The target is a putative ABC transporter permease protein of the FecCD family, from Pseudomonadota.

Target sequence: MVFKNHGSAVHNGQDCSSGYEFSENLLKNIAIQVKSSNFRKGKDWKAVMGGLPILISIDDEVFLRGVLSGEEKLNKDDVVIADVKLIQTIEQNKIVNNYRAVNVIEHKKSSQICTF

Starting antibody Fv, numbered sequentially along each chain: VH: QVQLTESGPGLVAPSQSLSITCTVSGFSLTIWAMHWVRQPPGKGLEWLVVIYYGGGTDYNSALKSRLSISKDNSKSQVFLKMNSLQTDDTAMYYCARGNEMSYWGQGTTLTVSS VL: DIELTQSPATLSVTPGDSVSLSCRASQSIDKDLHWYQQKSHESPRLLIKYADLLESGIPSRFSGSGSGTDFTLSINSVETEDFGMYFCQQDYSESDTFGGGTKLEIK

Folding the sequences together gives this model.
Amino acid sequence: MVFKNHGSAVHNGQDCSSGYEFSENLLKNIAIQVKSSNFRKGKDWKAVMGGLPILISIDDEVFLRGVLSGEEKLNKDDVVIADVKLIQTIEQNKIVNNYRAVNVIEHKKSSQICTF
Amino acid sequence: QVQLTESGPGLVAPSQSLSITCTVSGFSLTIWAMHWVRQPPGKGLEWLVVIYYGGGTDYNSALKSRLSISKDNSKSQVFLKMNSLQTDDTAMYYCARGNEMSYWGQGTTLTVSS
Amino acid sequence: DIELTQSPATLSVTPGDSVSLSCRASQSIDKDLHWYQQKSHESPRLLIKYADLLESGIPSRFSGSGSGTDFTLSINSVETEDFGMYFCQQDYSESDTFGGGTKLEIK
């Protein structure tokens, strides 16, 4: 759930030590290379996004159901193109990132990626 | 500042049910998973259950028939219920934040005794 | 359930020693293995996540290694504040488990 308290000061920049402050950005059409070998509901997956190792959760219920049922055959090193929600909070003067794939657009098998 | 605080009944008779609450502040339950873990006196850690940010759950397979987890995102509270308590359920009960349990509460002691 | 076996059960050392703690899984868990420290009368503290990623705020003398079934927590030059219990935990399966713990104590 993505929500800011309307009329509240919970997300002002005056309290840099509070994890209550957060921002959200939607990153469109992001390529994510999957590095996990066990795909479970609700757990973060290891991935690479733009060369950066990240942990990402999958919020696309239809895609996730397909992976868990075996209808979507997702393997390690496959690439998923998705819209990614980046949720940033500040905890003890450090930025904490949470990544969520909210809309999976395409699943590219690793055997198909290097065809140039 | 991230804070987690467990509260519970302290002392419960055998065969009764446990209800304990984890109240959190400094972060949102819509972003972070929450776990319950217990530790019998002088013994190791035993994982009980997780509730993910979207409401999905996974349970300790040996205790699943006796455990229930729920949460109220708007109240920043996570609830643990355990049925059919026995004396070997006596332990410190902790809540913890995140898939990798990066923040822990101070714990609350449950004693199951006649 | 996936069993985690920690060894040794107790490790007695002098401050300044370097030590290694072992965690062995009953089946492959990839790198889904996390390490916690618990000092006397305190809550556990996350040290290492995913076998080898140091948690923010943890001293660099702690490190982790391993994949599959065999995992190691290393402490380079043990300090007096490091004595206590150490637990490994896996979240590869739907039912997480902890190892039995290793007590690190002063010789």

Nothing here was measured in a lab: the structures are predicted, and each effect is judged by computation from the modelled interface.

## Step 1: light E94Y

Light E94Y ranks far worse than the starting design, which remains the incumbent. The CDR-L3 glutamate lies against target R40, and with tyrosine the model cannot place the antibody reliably. Losing a negative charge beside the arginine is a plausible cause.

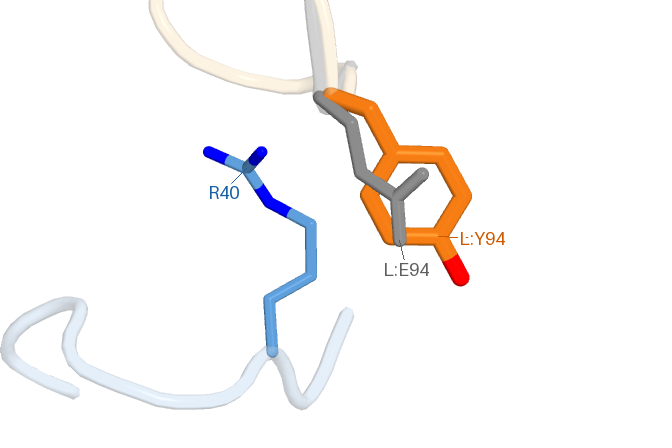
Light E94Y overlaid on the earlier pose near target R40, with the old side chain gray, the new one orange and target residues blue. These views use one predicted model apiece and draw its polar contacts as dashes; the text counts only contacts that most of the models share.

## Step 2: heavy T30S/I31L/N99T

Heavy T30S/I31L/N99T is a poorer predicted binder. In CDR-H1, S30 keeps the backbone hydrogen bond to target R100, while L31 retains contact with target I87 but loses target N98 and its own bond to R100. In CDR-H3, T99 gives up the hydrogen bond to target D44. The cost cannot be assigned to any one mutation.

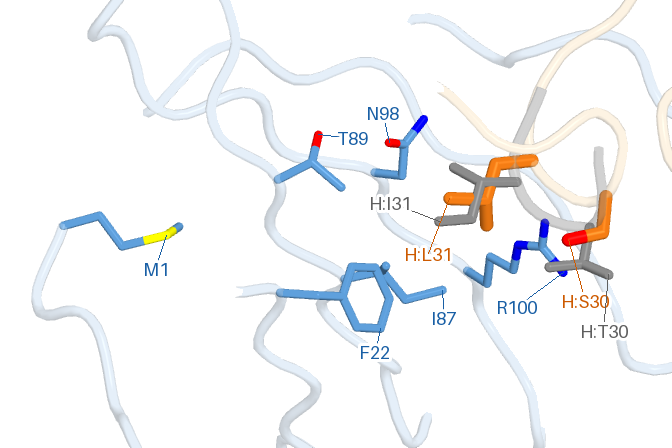
Heavy I31L and T30S near target F22, I87, N98 and R100.

## Step 3: heavy Y53R

Heavy Y53R is computed to be strongly unfavorable. The CDR-H2 tyrosine hydrogen-bonds to target S57 and D59 and rests against target R100, whereas the variant has no dependable binding mode. Arginine could in principle pair with D59, but it probably suffers from removing the ring and bringing a positive charge near R100.

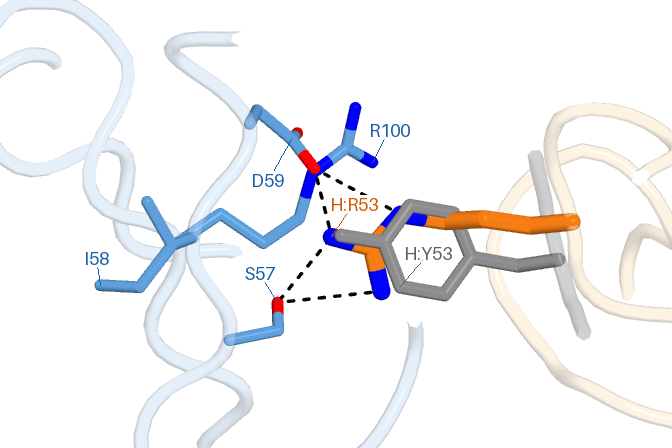
Heavy Y53R beside target S57, D59 and R100.

## Step 4: heavy W32H/Y52D/Y53R

Heavy W32H/Y52D/Y53R ranks far worse, and its placement is uncertain. It replaces three large aromatics, including heavy W32 against target V96 and N98, and heavy Y52 against target G42 and K43. Because Y53R is so damaging alone, the result says little about the other two mutations.

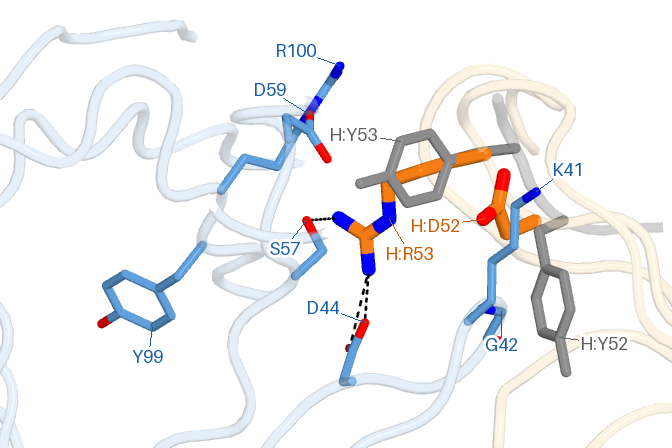
Heavy Y53R and Y52D near target G42, D44, D59 and R100.

## Step 5: heavy W32F

Heavy W32F yields a much poorer predicted binder. The smaller CDR-H1 ring meets target T89 instead of V96 and N98. Heavy Y103 gains a hydrogen bond to target E91, but losses elsewhere include the salt bridge from heavy D58 to target R40. The full tryptophan ring system appears necessary to cover this stretch of strand.

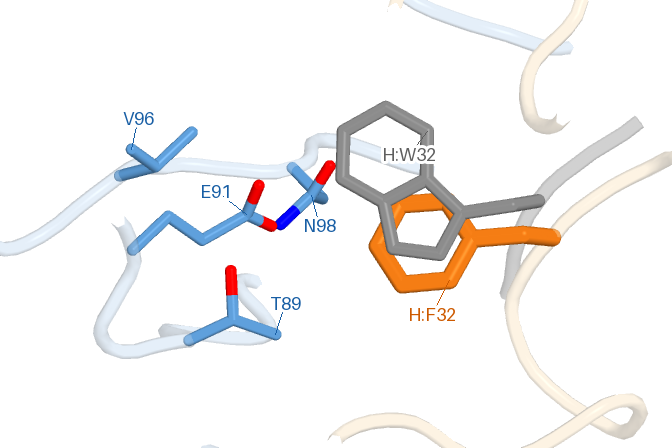
Heavy W32F among target T89, E91, V96 and N98.

## Step 6: heavy R97N

With heavy R97N, the design ranks far worse. The CDR-H3 arginine forms a salt bridge with target E91, and the variant cannot be positioned with confidence. Asparagine is short and neutral, so it likely lacks both the reach and the charge for this pairing.

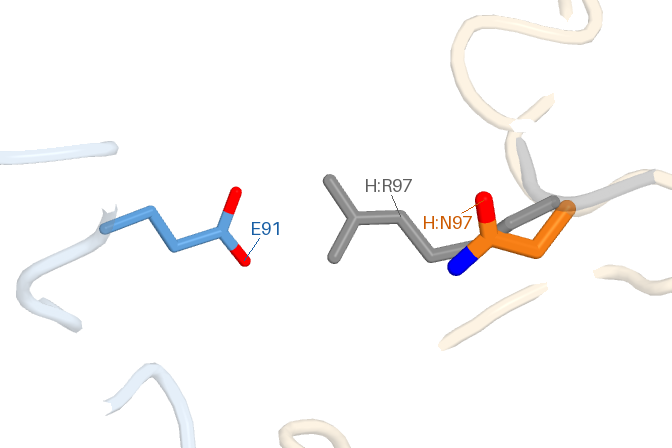
Heavy R97N overlaid on the earlier pose, facing target E91.

## Step 7: heavy G26I

Heavy G26I is computed to be unfavorable. Like the glycine, the CDR-H1 isoleucine only grazes target Y20. Heavy F27 and W32 gain contacts with Y20, while heavy I31 loses target N98 and heavy Y53 no longer rests against target S57. The branched side chain may disturb the loop, although these mixed changes do not clearly explain the result.

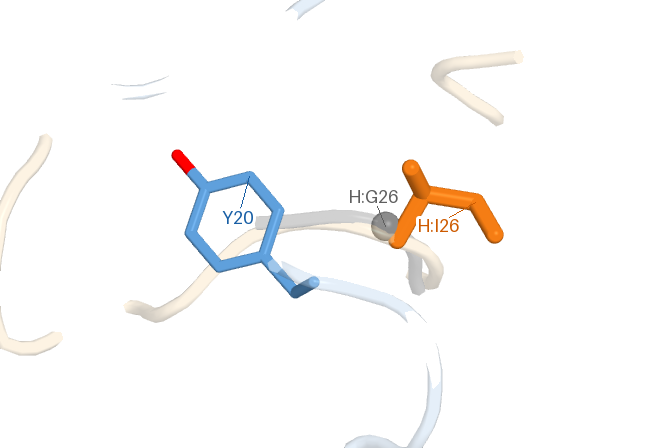
Heavy G26I next to target Y20.

## Step 8: heavy W32Y/Y53R/E100P

Heavy W32Y/Y53R/E100P ranks far worse and yields no trustworthy complex. E100P removes a CDR-H3 negative charge close to target D44, which might relieve repulsion. Any benefit is hidden, since the variant also carries Y53R and gives up the tryptophan covering target V96 and N98.

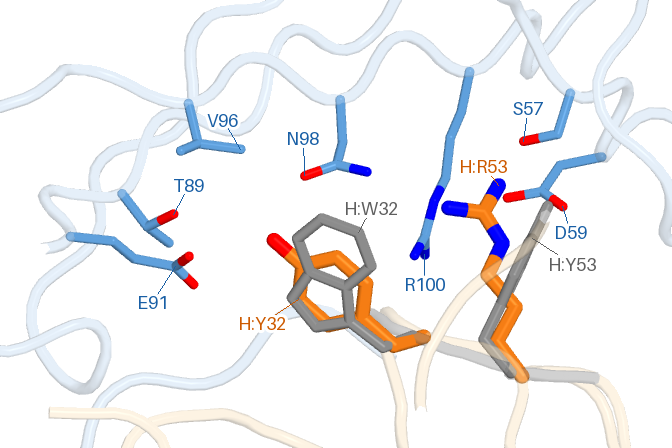
Heavy Y53R and W32Y overlaid on the earlier pose near target D59, V96, N98 and R100.

## Step 9: heavy G26A, light K31Q/Y50L

Heavy G26A with light K31Q/Y50L is a better predicted binder and becomes the incumbent. In CDR-L1, Q31 replaces a lysine close to target K46 and hydrogen-bonds to that residue, plausibly turning repulsion into attraction. In CDR-L2, L50 preserves the packing against target K46 and L55 and adds a backbone hydrogen bond to K46.

Nearby, light L53 also meets K46, and light D30 and D32 gain hydrogen bonds to target S37 and N38, respectively. Heavy A26 only skims the target. The gains cluster on the light chain, but no mutation is isolated, and all three are carried forward.

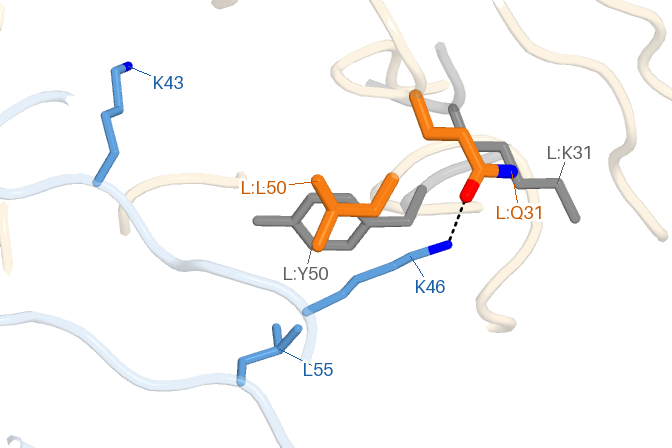
Light Y50L and K31Q around target K43, K46 and L55.

## Step 10: heavy Y52F/D58N/N99L

Heavy Y52F/D58N/N99L is computed to be strongly unfavorable against the new incumbent. F52 keeps target G42 but loses K43, and N58 gives up the salt bridge to target R40. L99 lies against target G42, K43 and D44 but cannot make the asparagine's hydrogen bonds to G42 and D44. The antibody also shifts, suggesting that nonpolar contact is a weak substitute along this charged loop.

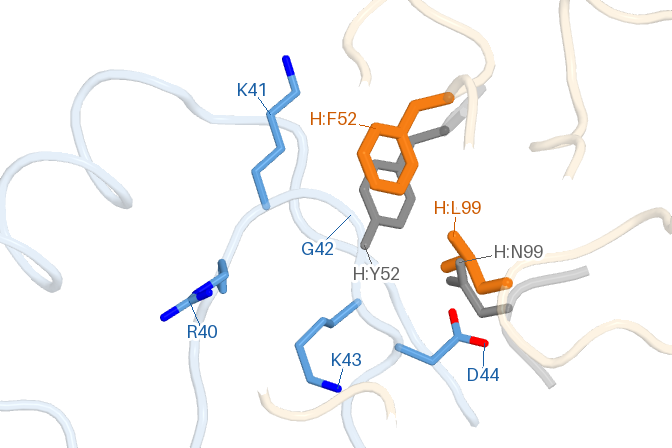
Heavy N99L and Y52F along the target loop from R40 to D44.

## Step 11: heavy I31W

Heavy I31W ranks worse. The tryptophan keeps target I87 and the backbone bond to target R100, reaches target K85 and V102, and hydrogen-bonds to target E24. However, the antibody settles differently, separating heavy V2 from target E91 and heavy S28 from target Y20. The added bulk seems to win local contacts at the expense of the overall fit.

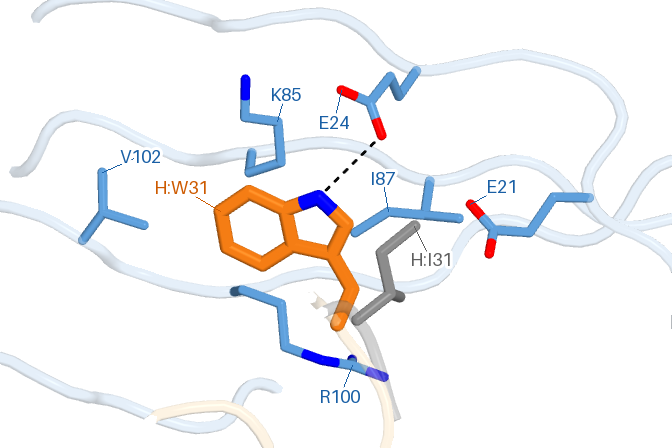
Heavy I31W near target E24, K85, I87, R100 and V102, with the old binder overlaid on the new pose.

## Step 12: heavy Y53W

Heavy Y53W is computed to be favorable and joins the incumbent. Tryptophan retains the hydrogen bond to target D59 and the contact with target R100. It trades the hydrogen bond to target S57 for packing against S57 and G42. Heavy I31 exchanges target N98 for F22, and heavy S28 and N73 gain contacts with target D15 and S17, respectively. The larger ring probably fills the site better while still supplying a hydrogen-bond donor.

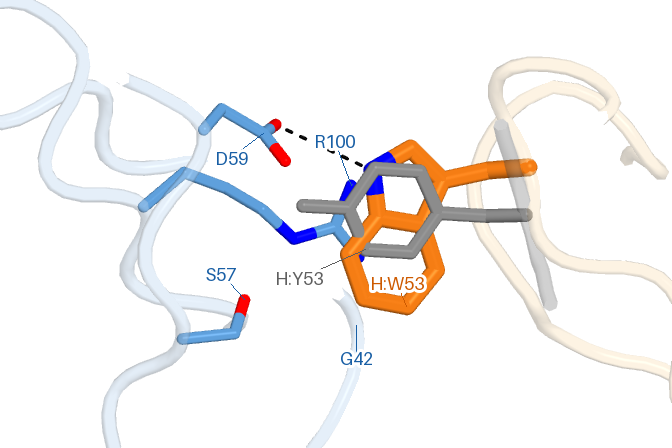
Heavy Y53W among target G42, S57, D59 and R100.

## Step 13: heavy I31L/Y103R, light Y92F

Heavy I31L/Y103R with light Y92F gives a much poorer predicted binder. Heavy R103 adds a salt bridge to target E91, and light F92 preserves the tyrosine's contacts with target N38 and R40. However, heavy L31 loses target F22, and the antibody moves, detaching heavy S28 from target D15 and heavy V2 from E91. I31L also appears in step 2, which makes it a suspect, but it is never tested alone.

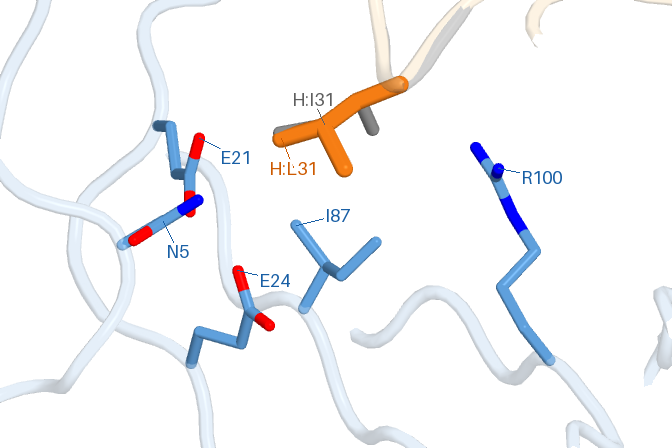
Heavy I31L near target I87 and R100, with the old binder overlaid on the new pose.

## Step 14: heavy R97E

Heavy R97E ranks far worse, leaving the binding mode unresolved. The mutation replaces the salt bridge to target E91 with two facing acids. Since neutral asparagine is also very costly, losing the arginine probably matters even without the added repulsion.

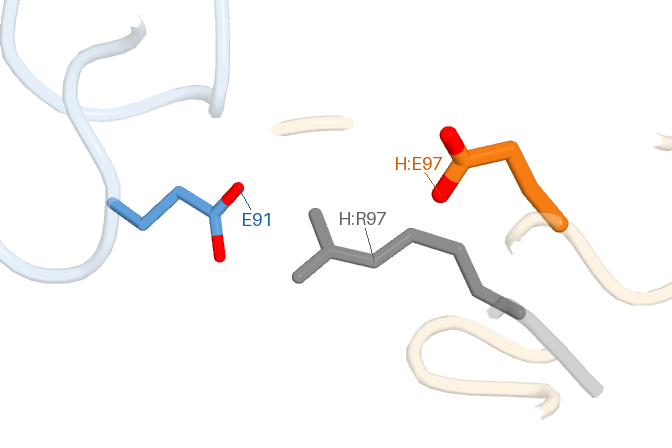
Heavy R97E opposite target E91.

## Step 15: light Y92S

Light Y92S ranks about level with the incumbent and is not retained. The CDR-L3 serine keeps the backbone hydrogen bond to target R40 and still hydrogen-bonds to target N38, though it loses the packing against N38. The ring therefore seems dispensable.

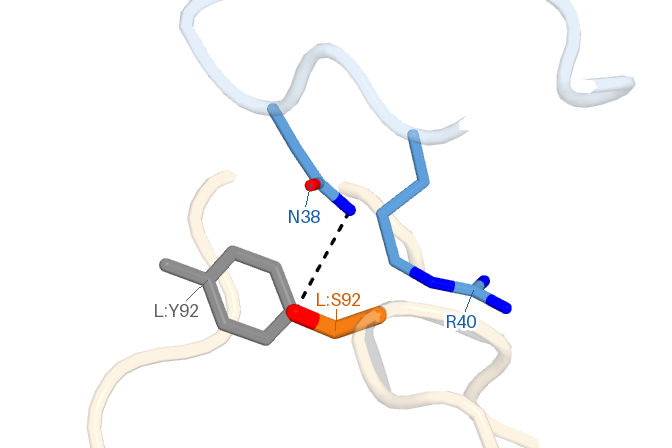
Light Y92S beside target N38 and R40.

## Step 16: heavy W53H, light Q31V/S93I

Heavy W53H with light Q31V/S93I is computed to be strongly unfavorable. Heavy H53 keeps target D59 and R100 but no longer covers G42 and S57. Light V31 touches target K46 without hydrogen-bonding to it, and light I93 loses the backbone bond to target R40. The antibody shifts and releases target D15 and S17. Any of the three mutations could contribute.

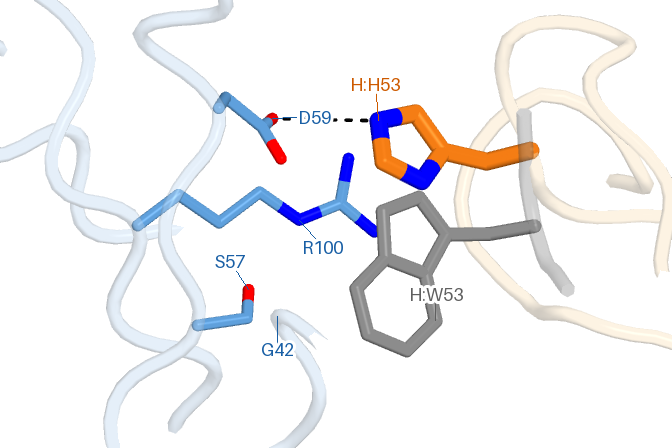
Heavy W53H near target G42, S57, D59 and R100.

## Final design

The best design is the incumbent from step 12, carrying heavy G26A/Y53W and light K31Q/Y50L. It is a better predicted binder than the starting design, and its interface is modelled with confidence.

Final sequences: VH: QVQLTESGPGLVAPSQSLSITCTVSAFSLTIWAMHWVRQPPGKGLEWLVVIYWGGGTDYNSALKSRLSISKDNSKSQVFLKMNSLQTDDTAMYYCARGNEMSYWGQGTTLTVSS VL: DIELTQSPATLSVTPGDSVSLSCRASQSIDQDLHWYQQKSHESPRLLIKLADLLESGIPSRFSGSGSGTDFTLSINSVETEDFGMYFCQQDYSESDTFGGGTKLEIK

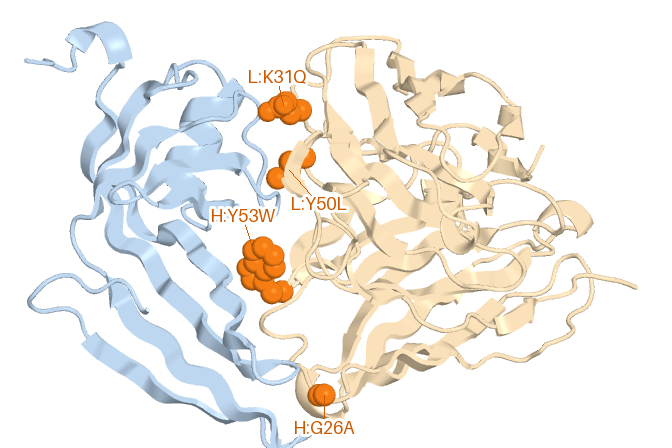
The final complex, with the target pale blue, the binder pale orange and side chains that differ from the start as orange spheres.

## What the predictions favor

Single mutations give the clearest guidance, all on the heavy chain apart from a preference for light E94 over tyrosine beside target R40. The predictions favor arginine at heavy 97 to pair with target E91, and tryptophan at heavy 32 to cover target V96 and N98. Heavy 53 suits a large aromatic that donates a hydrogen bond to target D59 and lies against R100, with tryptophan ahead of tyrosine. Heavy 31 suits isoleucine against target F22 and I87.

Combined mutations suggest that the target surface from R40 to K46 prefers acidic and polar partners: heavy D58 for R40, heavy N99 for G42 and D44, and light Q31 for K46. Light L50 fits against target K46 and L55. Light D91 and D96 form salt bridges with target K43 but are untested, while light 92 tolerates serine.

The predictions argue against arginine at heavy 53, a smaller ring at heavy 32, a neutral or acidic residue at heavy 97, and extra bulk such as isoleucine at heavy 26 or tryptophan at heavy 31. In these steps, new contacts that come with a displaced antibody do not make up for those lost.